Client: I want to understand a 90-residue minibinder posed against a bacterial Lcl C-terminal domain-containing protein.
Target sequence: MADRFELVDKMAVLDRETGLMWQREASAERMPWGDGAACIARLNTSGYAGFSDWRFPTRDELAGLILAEEDRQSGLYIDPLFGTQRNCWTSTQSEHHKACYVDFYYGDVYLIEENYANHFVRAVRTQRAG
Starting binder sequence: KKKRKLEPLSEEELKLAVELYEALVKEGGKLLEKEGFEIVYTSPKEKLTPVYAFKEEVGNDVILYLVDEKERAFEITMPKEAYEELKKSV

Computed backbone of the complex, before any changes:
């Protein structure tokens, strides 16, 4: 029980610390923030990893994956069980049509205009308590 | 521990960045396609008029951030060698 992250069906990662389950690889393509909802809807329609309750993570949820020290092989501040997508959107918005994203190369949270950047989407779900 | 380093563009680099932005908006990235590398950008609903810009180097990539007078930013990502080639063509 020492390991924080558990690989689930090769497609998802359970974070035992938060009870959140994550898409292992983020989306195949980067997209403007506004396309994120449709991306999540496709995961749910297809039953990705056997689930249909995937959602857009908040800033705090996604930032919770940031490691204190970078993984030496990937150069990223995310556990190596995850895919290597660097920049991932969150559902958290700010003024002037900006949205928060996490940059795992720097291990930090940033803001940018929703339509002026393309980032990946890594979906999350709350694992049900039994 | 990595620290993000954003460098303001020189006047020459800003002119290049604006020209690249305008070409990408007009041509959809064809400007660099024949060099065998990819530019990642977002086509905004309305055209920006950048007034300043900055860059950062991340691994083998250069990311340009073009910012208009309303602080809206446009991001362009390309390989470092592609950026150096564009600078030579100016």
């Amino acid at each position: 029980m020492a390991d924080r992250f558990e690989l689930v069906d090769k497609m998802a990662v359970l974070d035992r610390e938060t009870g959140l389950m994550w898409q292992r690889e983020a989306s195949a393509e980067r997209m403007p923030w506004g396309d994120g909802a449709a991306c999540i809807a496709r995961l749910n329609t297809s039953g990705y990893a056997g689930f249909s309750d995937w959602r857009f993570p908040t800033r705090d949820e996604l930032a919770g994956l940031i490691l204190a020290e970078e993984d030496r092989q990937s150069g990223l501040y995310i556990d190596p069980l995850f895919g290597t997508q660097r920049n991932c959107w969150t559902s958290t918005q700010s003024e002037h049509h900006k949205a928060c994203y996490v940059d795992f190369y720097y291990g930090d949270v940033y803001l940018i205009e929703e339509n002026y950047a393309n980032h990946f989407v890594r979906a999350v779900r709350t694992q049900r308590a039994g | 521990k990595k620290k993000r380093k954003l460098e303001p563009l020189s006047e020459e680099e800003l002119k290049l960045a604006v020209e690249l932005y305008e070409a990408l908006v007009k041509e959809g990235g064809k400007l660099l396609e024949k060099e065998g590398f990819e530019i990642v950008y977002t086509s905004p609903k309305e055209k920006l008029t950048p007034v300043y810009a900055f860059k950062e180097e991340v691994g083998n990539d250069v990311i340009l951030y073009l910012v208009d007078e309303k602080e809206r930013a446009f991001e362009i990502t390309m390989p470092k060698e592609a950026y150096e080639e564009l600078k030579k063509s100016v």
How does the starting design sit?

Consultant: Both the structures and the verdicts on binding come from modelled complexes and the scores of their interfaces; nothing here is measured. In the model, the binder's N-terminal loop lies along one side of the site. There K2 forms a salt bridge with the target's E70, its side chain hydrogen-bonds to the backbone of G75, and it packs on Y77, Y105 and Y106. On the first strand, E56 pairs with the target's R86 and hydrogen-bonds to Y106. The other side centers on the target's Y116, which T42, P44, L48, R72 and F74 all pack against. E75 runs beside it, sharing a backbone-to-backbone hydrogen bond with Y116. This design is the first parent.

Client: Start with E75L. The binder's E75 has that backbone bond to the target's Y116, and its side chain packs on A117. Is E75L predicted to weaken the interaction between the binder and the target?

Consultant: Yes, it is predicted to weaken it, so the parent stays. The model finds no placement it trusts for this variant, so leucine's contacts can't be read. Nor do the old contacts explain the result, since a backbone bond doesn't depend directly on the side chain.

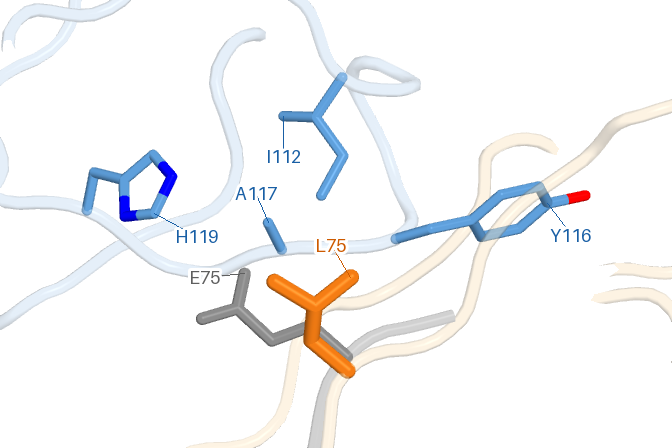
E75L with the old side chain in gray, the new one in orange and the target's I112, Y116, A117 and H119 in blue, the variant laid onto the earlier design's pose. In every panel, a dashed line is a polar contact in that particular model; only those that persist from model to model count as bonds in the text.

Client: Next, R4F, T42W and E56V together. R4 packs on the target's Y106 and Y110. T42 packs on P32, N115, Y116 and A117, and hydrogen-bonds to N118 and the backbone of A117. E56 has its salt bridge with R86 and its bond to Y106. Does the trio make this binder stickier to the target?

Consultant: No, less sticky, by prediction, and the parent stays. The pose is again unreliable. One likely factor is that valine, being uncharged, cannot keep E56's salt bridge with R86, but the three substitutions can't be separated.

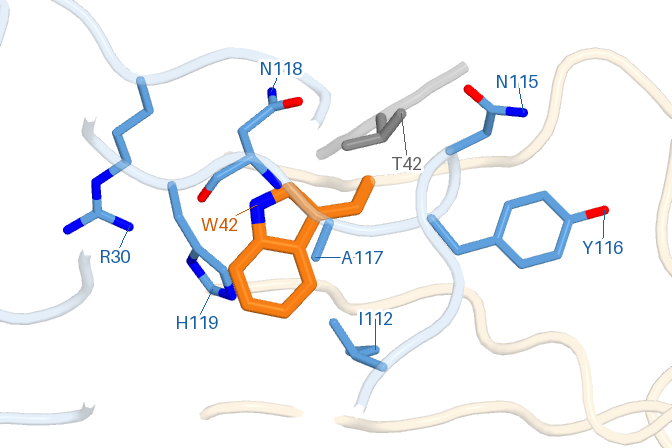
T42W beside the target's R30, I112, N115, Y116, A117, N118 and H119, with the variant laid onto the earlier design's pose.

Client: L48F, then. L48 sits in a binder loop and packs on the target's Y116. Does the variant lose or gain affinity relative to the parent?

Consultant: It is predicted to gain affinity, and it becomes the new parent. F48 still packs on Y116, and the backbone of the binder's A73 now hydrogen-bonds to the target's E113. Phenylalanine probably offers the tyrosine a broader, aromatic surface than leucine did.

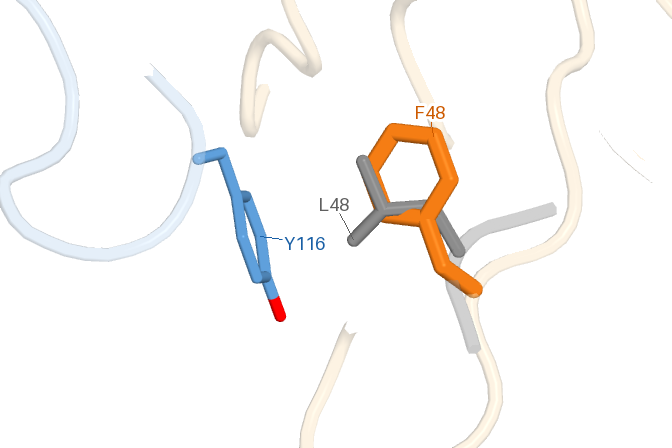
L48F against the target's Y116.

Client: On that parent, consider K2Y, R72W and A73H. K2 holds E70, the backbone of G75 and the tyrosine cluster. R72 packs on the target's E113 and Y116 and hydrogen-bonds to Y116, while A73 has its new backbone bond to E113. Would this weaken the interaction?

Consultant: Yes, by a wide margin in the predictions, so the F48 parent stays. No dependable pose emerges. Two positive charges facing acidic target residues are lost, K2 near E70 and R72 near E113, which may contribute. The set doesn't show which substitution matters most.

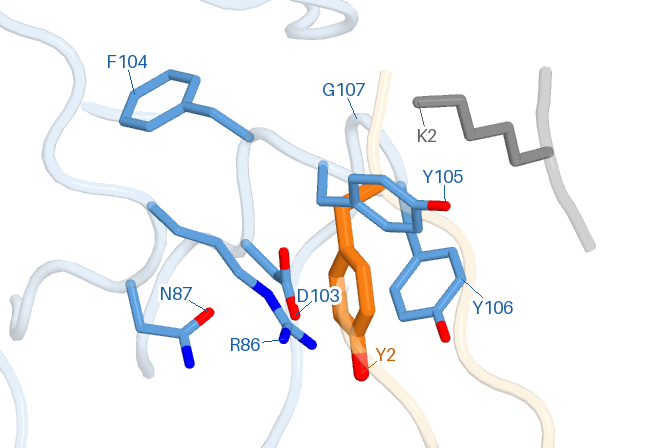
K2Y near the target's R86, N87, D103, F104, Y105, Y106 and G107, with the variant laid onto the earlier design's pose.

Client: Now T42V, E46A and E75D. In this parent T42 packs on the target's P32 and hydrogen-bonds to N118, E46 only grazes Y116, and E75 keeps its backbone bond to Y116 and its packing on A117. Stickier?

Consultant: No, much less sticky, according to the model, and the parent is unchanged. The new contacts can't be read with confidence. Valine has no hydroxyl to replace T42's bond to N118, a plausible part of the loss, though the other two substitutions may matter as much.

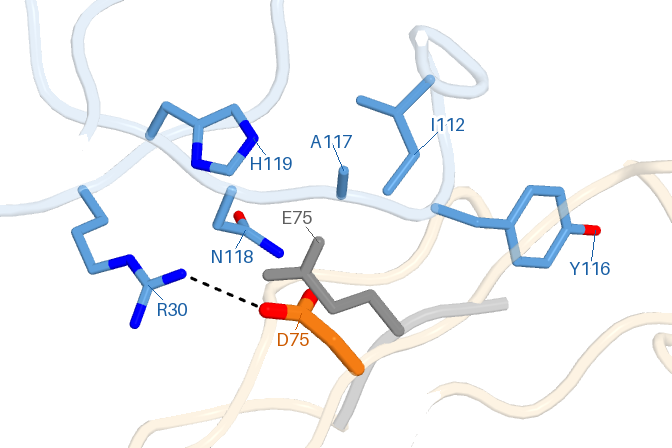
E75D beside the target's R30, I112, Y116, A117, N118 and H119.

Client: What about E75L by itself on the F48 parent? E75's contacts with Y116 and A117 are the same as before. Does it lose or gain affinity?

Consultant: It is predicted to lose affinity, and the parent stays. The pose is uncertain here too, and the contacts give no clear reason. With F48 in place, leucine at 75 still doesn't help.

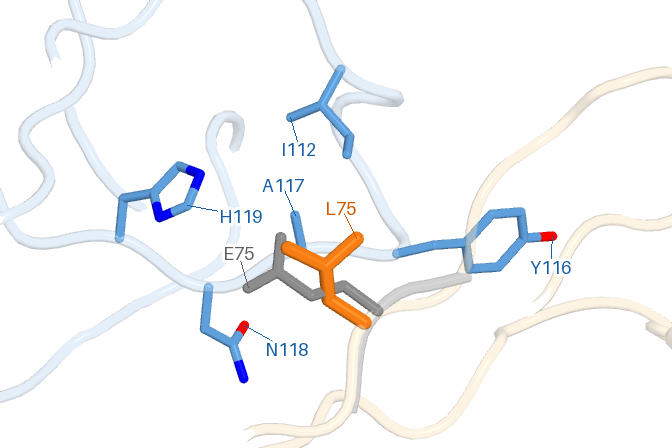
E75L on the F48 parent, with the target's I112, Y116, A117, N118 and H119.

Client: K2A is a cleaner test of the N-terminal loop. K2 has the salt bridge with the target's E70, the side-chain bond to the backbone of G75, a backbone bond to Y77, and packing on Y77, Y105 and Y106. Does cutting it back to alanine weaken the interaction?

Consultant: Yes, the computed interaction weakens, and the parent stays. The variant has no trustworthy pose, but this time a single substitution carries the result. Alanine has neither the charge to pair with E70 nor the length to cover the tyrosines, which is the likely reason.

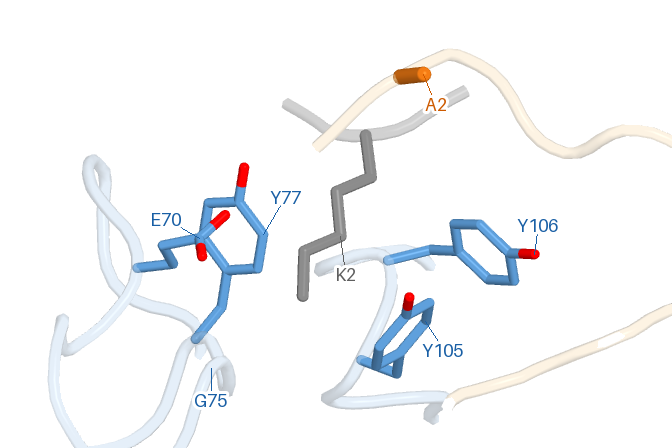
K2A among the target's E70, G75, Y77, Y105 and Y106.

Client: F74L next. F74, on the binder's third strand, packs on the target's Y116. Does leucine make the binder stickier?

Consultant: Yes, far stickier, in the predictions, and this variant becomes the parent. L74 still packs on Y116. The binder's T42 now packs there too, giving up its contact with P32. Perhaps the smaller side chain leaves room for T42 beside the tyrosine.

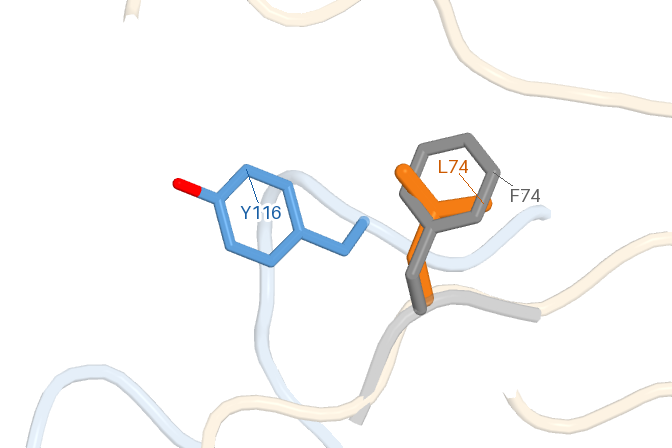
F74L at the target's Y116.

Client: With L74 in the parent, take D61E and E75L together. D61 barely reaches the target's R30. E75 has its backbone bond to Y116, packs on A117, and now also hydrogen-bonds through its side chain to the backbone of N118. Does the pair lose or gain affinity?

Consultant: The pair is predicted to gain affinity and becomes the parent. E61 forms a salt bridge with R30, probably because glutamate is longer than aspartate. L75 packs on I112 and A117 and keeps the backbone bond to Y116, while the binder's Y65 loses its contact with I112. Leucine at 75 did worse alone on two earlier parents, but whether D61E or the new surroundings make the difference isn't isolated.

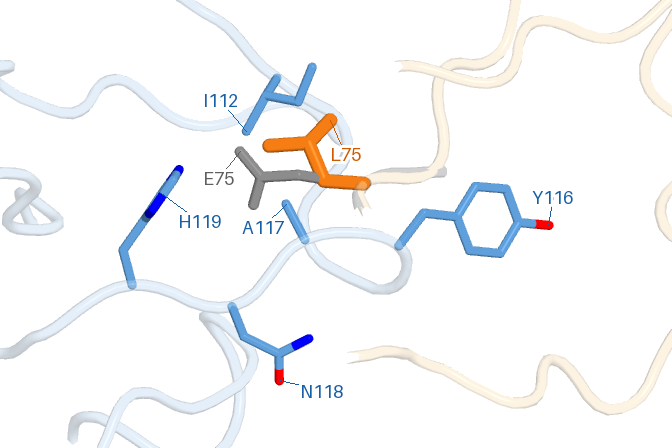
E75L, from the variant that also carries D61E, with the target's I112, Y116, A117, N118 and H119.

Client: Then E56A with E61R. E56 pairs with the target's R86 and bonds to Y106, though it also sits near the like-charged D103. E61 has the new salt bridge with R30. Is the interaction weakened?

Consultant: Yes, severely, by prediction, and the parent stays. There is no confident pose to read. Alanine can't pair with R86, and arginine at 61 would set positive charge against positive R30. Both changes probably hurt, but their shares are unknown.

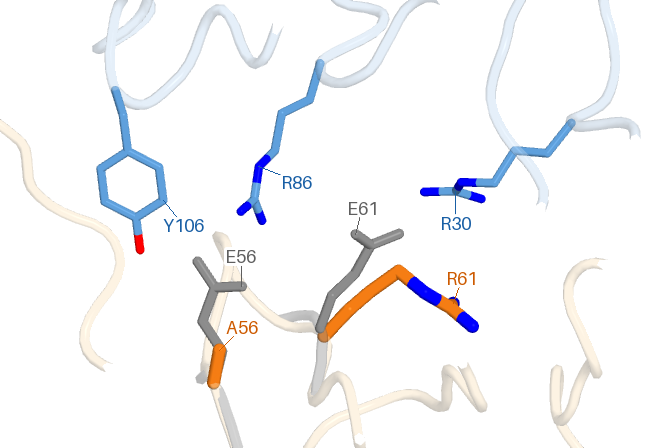
E56A and E61R near the target's R30, R86 and Y106, with the variant laid onto the earlier design's pose.

Client: Back to the N-terminal loop with K2I and K3F. K2 still has its E70 salt bridge, its bonds to G75 and Y77, and its tyrosine packing. K3 only brushes the target's Y106. Stickier?

Consultant: No, far less sticky in the model, so the parent holds. I2 merely skims Y106, D108 and Y110, and F3 finds no lasting contact. The binder's R4 also loses a hydrogen bond to Y101, and A73 loses its backbone bond to E113. Isoleucine can't form a salt bridge with E70, which probably accounts for some of the drop.

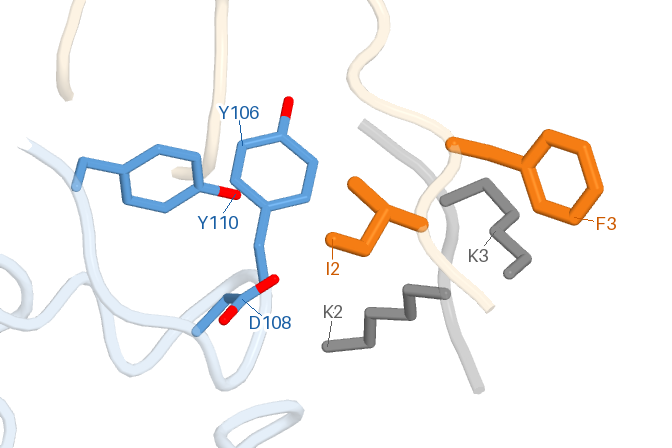
K2I and K3F near the target's Y106, D108 and Y110, with the old binder laid onto the new pose.

Client: And K2W alone, replacing those same K2 contacts with a large aromatic side chain. Does it lose or gain affinity?

Consultant: It is predicted to lose a great deal of affinity, and the parent stays. W2 has no steady contact with the target. Elsewhere, the binder's V58 no longer packs on R86, and A73 loses its bond to E113. The tyrosines nearby might seem to invite an aromatic residue, but tryptophan lacks the positive charge that pairs with E70.

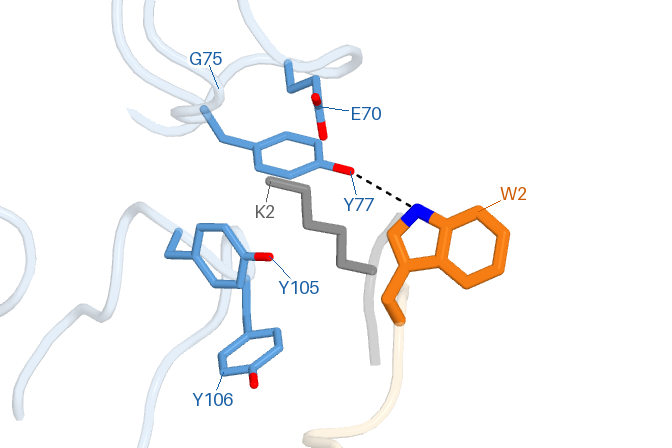
K2W near the target's E70, G75, Y77, Y105 and Y106.

Client: On the third strand, R72S and L74I. R72 packs on the target's E113 and Y116 and hydrogen-bonds to Y116; L74 packs on Y116. Does this pair weaken the interaction?

Consultant: Yes, it is predicted to weaken it, and the parent remains. S72 hydrogen-bonds to E113 and still packs on Y116, as does I74, but A73's backbone bond to E113 is gone. Serine gives up the positive charge beside E113, a possible cause, though L74I may share the blame.

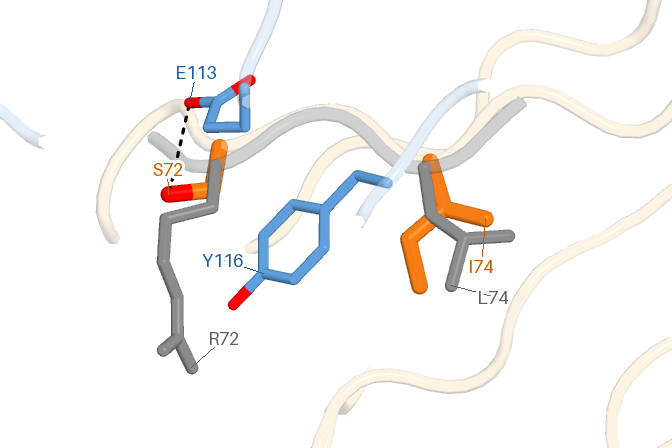
R72S and L74I beside the target's E113 and Y116.

Client: L74E, alone. L74 packs on the target's Y116. Does glutamate there make the binder stickier?

Consultant: No, far less sticky, as computed, and the parent stays. The pose can't be trusted. A charged side chain is probably a poor replacement for the nonpolar one that packed on the tyrosine.

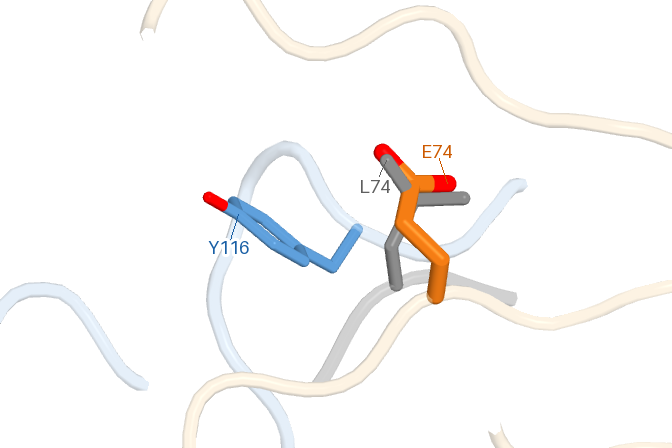
L74E at the target's Y116.

Client: Now V40P, Y41F and I63Y. V40 packs on the target's R30 and N118, Y41 just touches N118, and I63 just touches R86 and N87. Does the trio lose or gain affinity?

Consultant: It is predicted to gain affinity, and it becomes the parent. P40 and F41 keep much the same contacts, while Y63 now packs on R86, perhaps because its larger aromatic side chain covers more of the arginine. K2 adds a side-chain bond to the backbone of Y105, and the binder's T77 packs on R30. In exchange, R4 loses its bond to Y101, and T42 loses its contacts with Y116 and N118. Credit belongs to the trio as a whole.

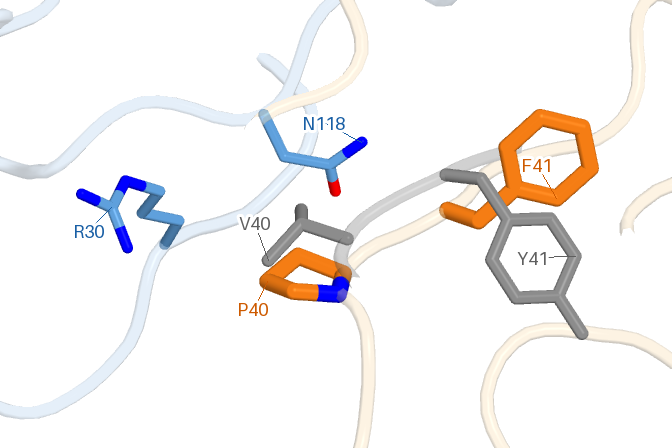
V40P and Y41F near the target's R30 and N118.

Client: Last, P40L, F41L and A73Q. P40 packs on the target's R30 and N118, F41 touches N118 lightly, and A73 lightly meets I112 and Y116. Is the interaction weakened?

Consultant: Yes, the prediction is a weaker interaction, and the parent stands. L40 makes a backbone bond to N118 but no longer packs on R30. L41 and Q73 make only light contacts. The lost packing may matter, but the three changes aren't separated.

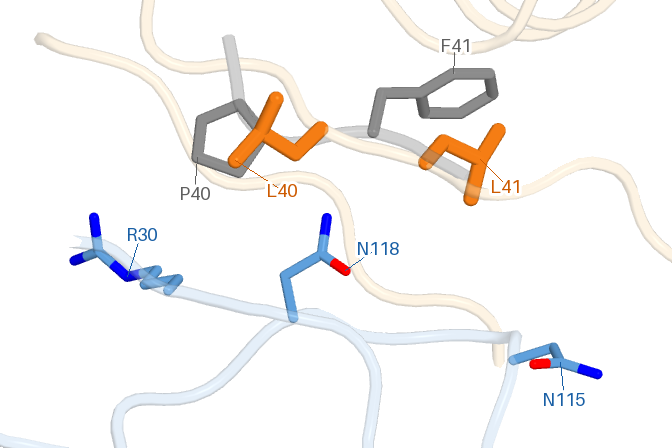
P40L and F41L beside the target's R30, N115 and N118.

Client: Which design finishes best?

Consultant: The V40P, Y41F and I63Y variant, which also carries L48F, D61E, F74L and E75L. It is predicted to bind far better than the starting design, with a confidently modelled interface.
Final binder sequence: KKKRKLEPLSEEELKLAVELYEALVKEGGKLLEKEGFEIPFTSPKEKFTPVYAFKEEVGNEVYLYLVDEKERALLITMPKEAYEELKKSV

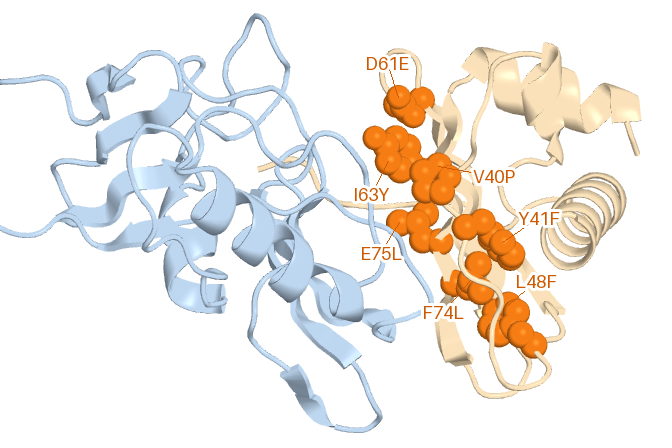
The whole final complex, with the target in pale blue, the binder in pale orange and the side chains that differ from the start as orange spheres.

Client: So what does this target want from a binder?

Consultant: The predictions favor a lysine at binder position 2, where it can pair with the target's E70 and lie among its tyrosines. Alanine and tryptophan each fail there alone, and tyrosine and isoleucine fail in combinations.

Around the target's Y116, they favor phenylalanine at 48 and leucine at 74. Avoid glutamate at 74; isoleucine is doubtful, having been tried only alongside R72S. Arginine at 72 looks worth keeping near E113, though its replacements were never tested alone.

Facing the target's arginines, acids suit positions 56, opposite R86, and 61, opposite R30, where glutamate appears to reach better than aspartate. Avoid positive charge at 61. This advice rests on combined changes, as does the case for proline at 40 and tyrosine at 63.

Position 75 depends on context: leucine is unfavorable on two early parents, yet part of a predicted gain once L74 and E61 are present. A substitution that fails on one parent may merit another look after its neighbors change.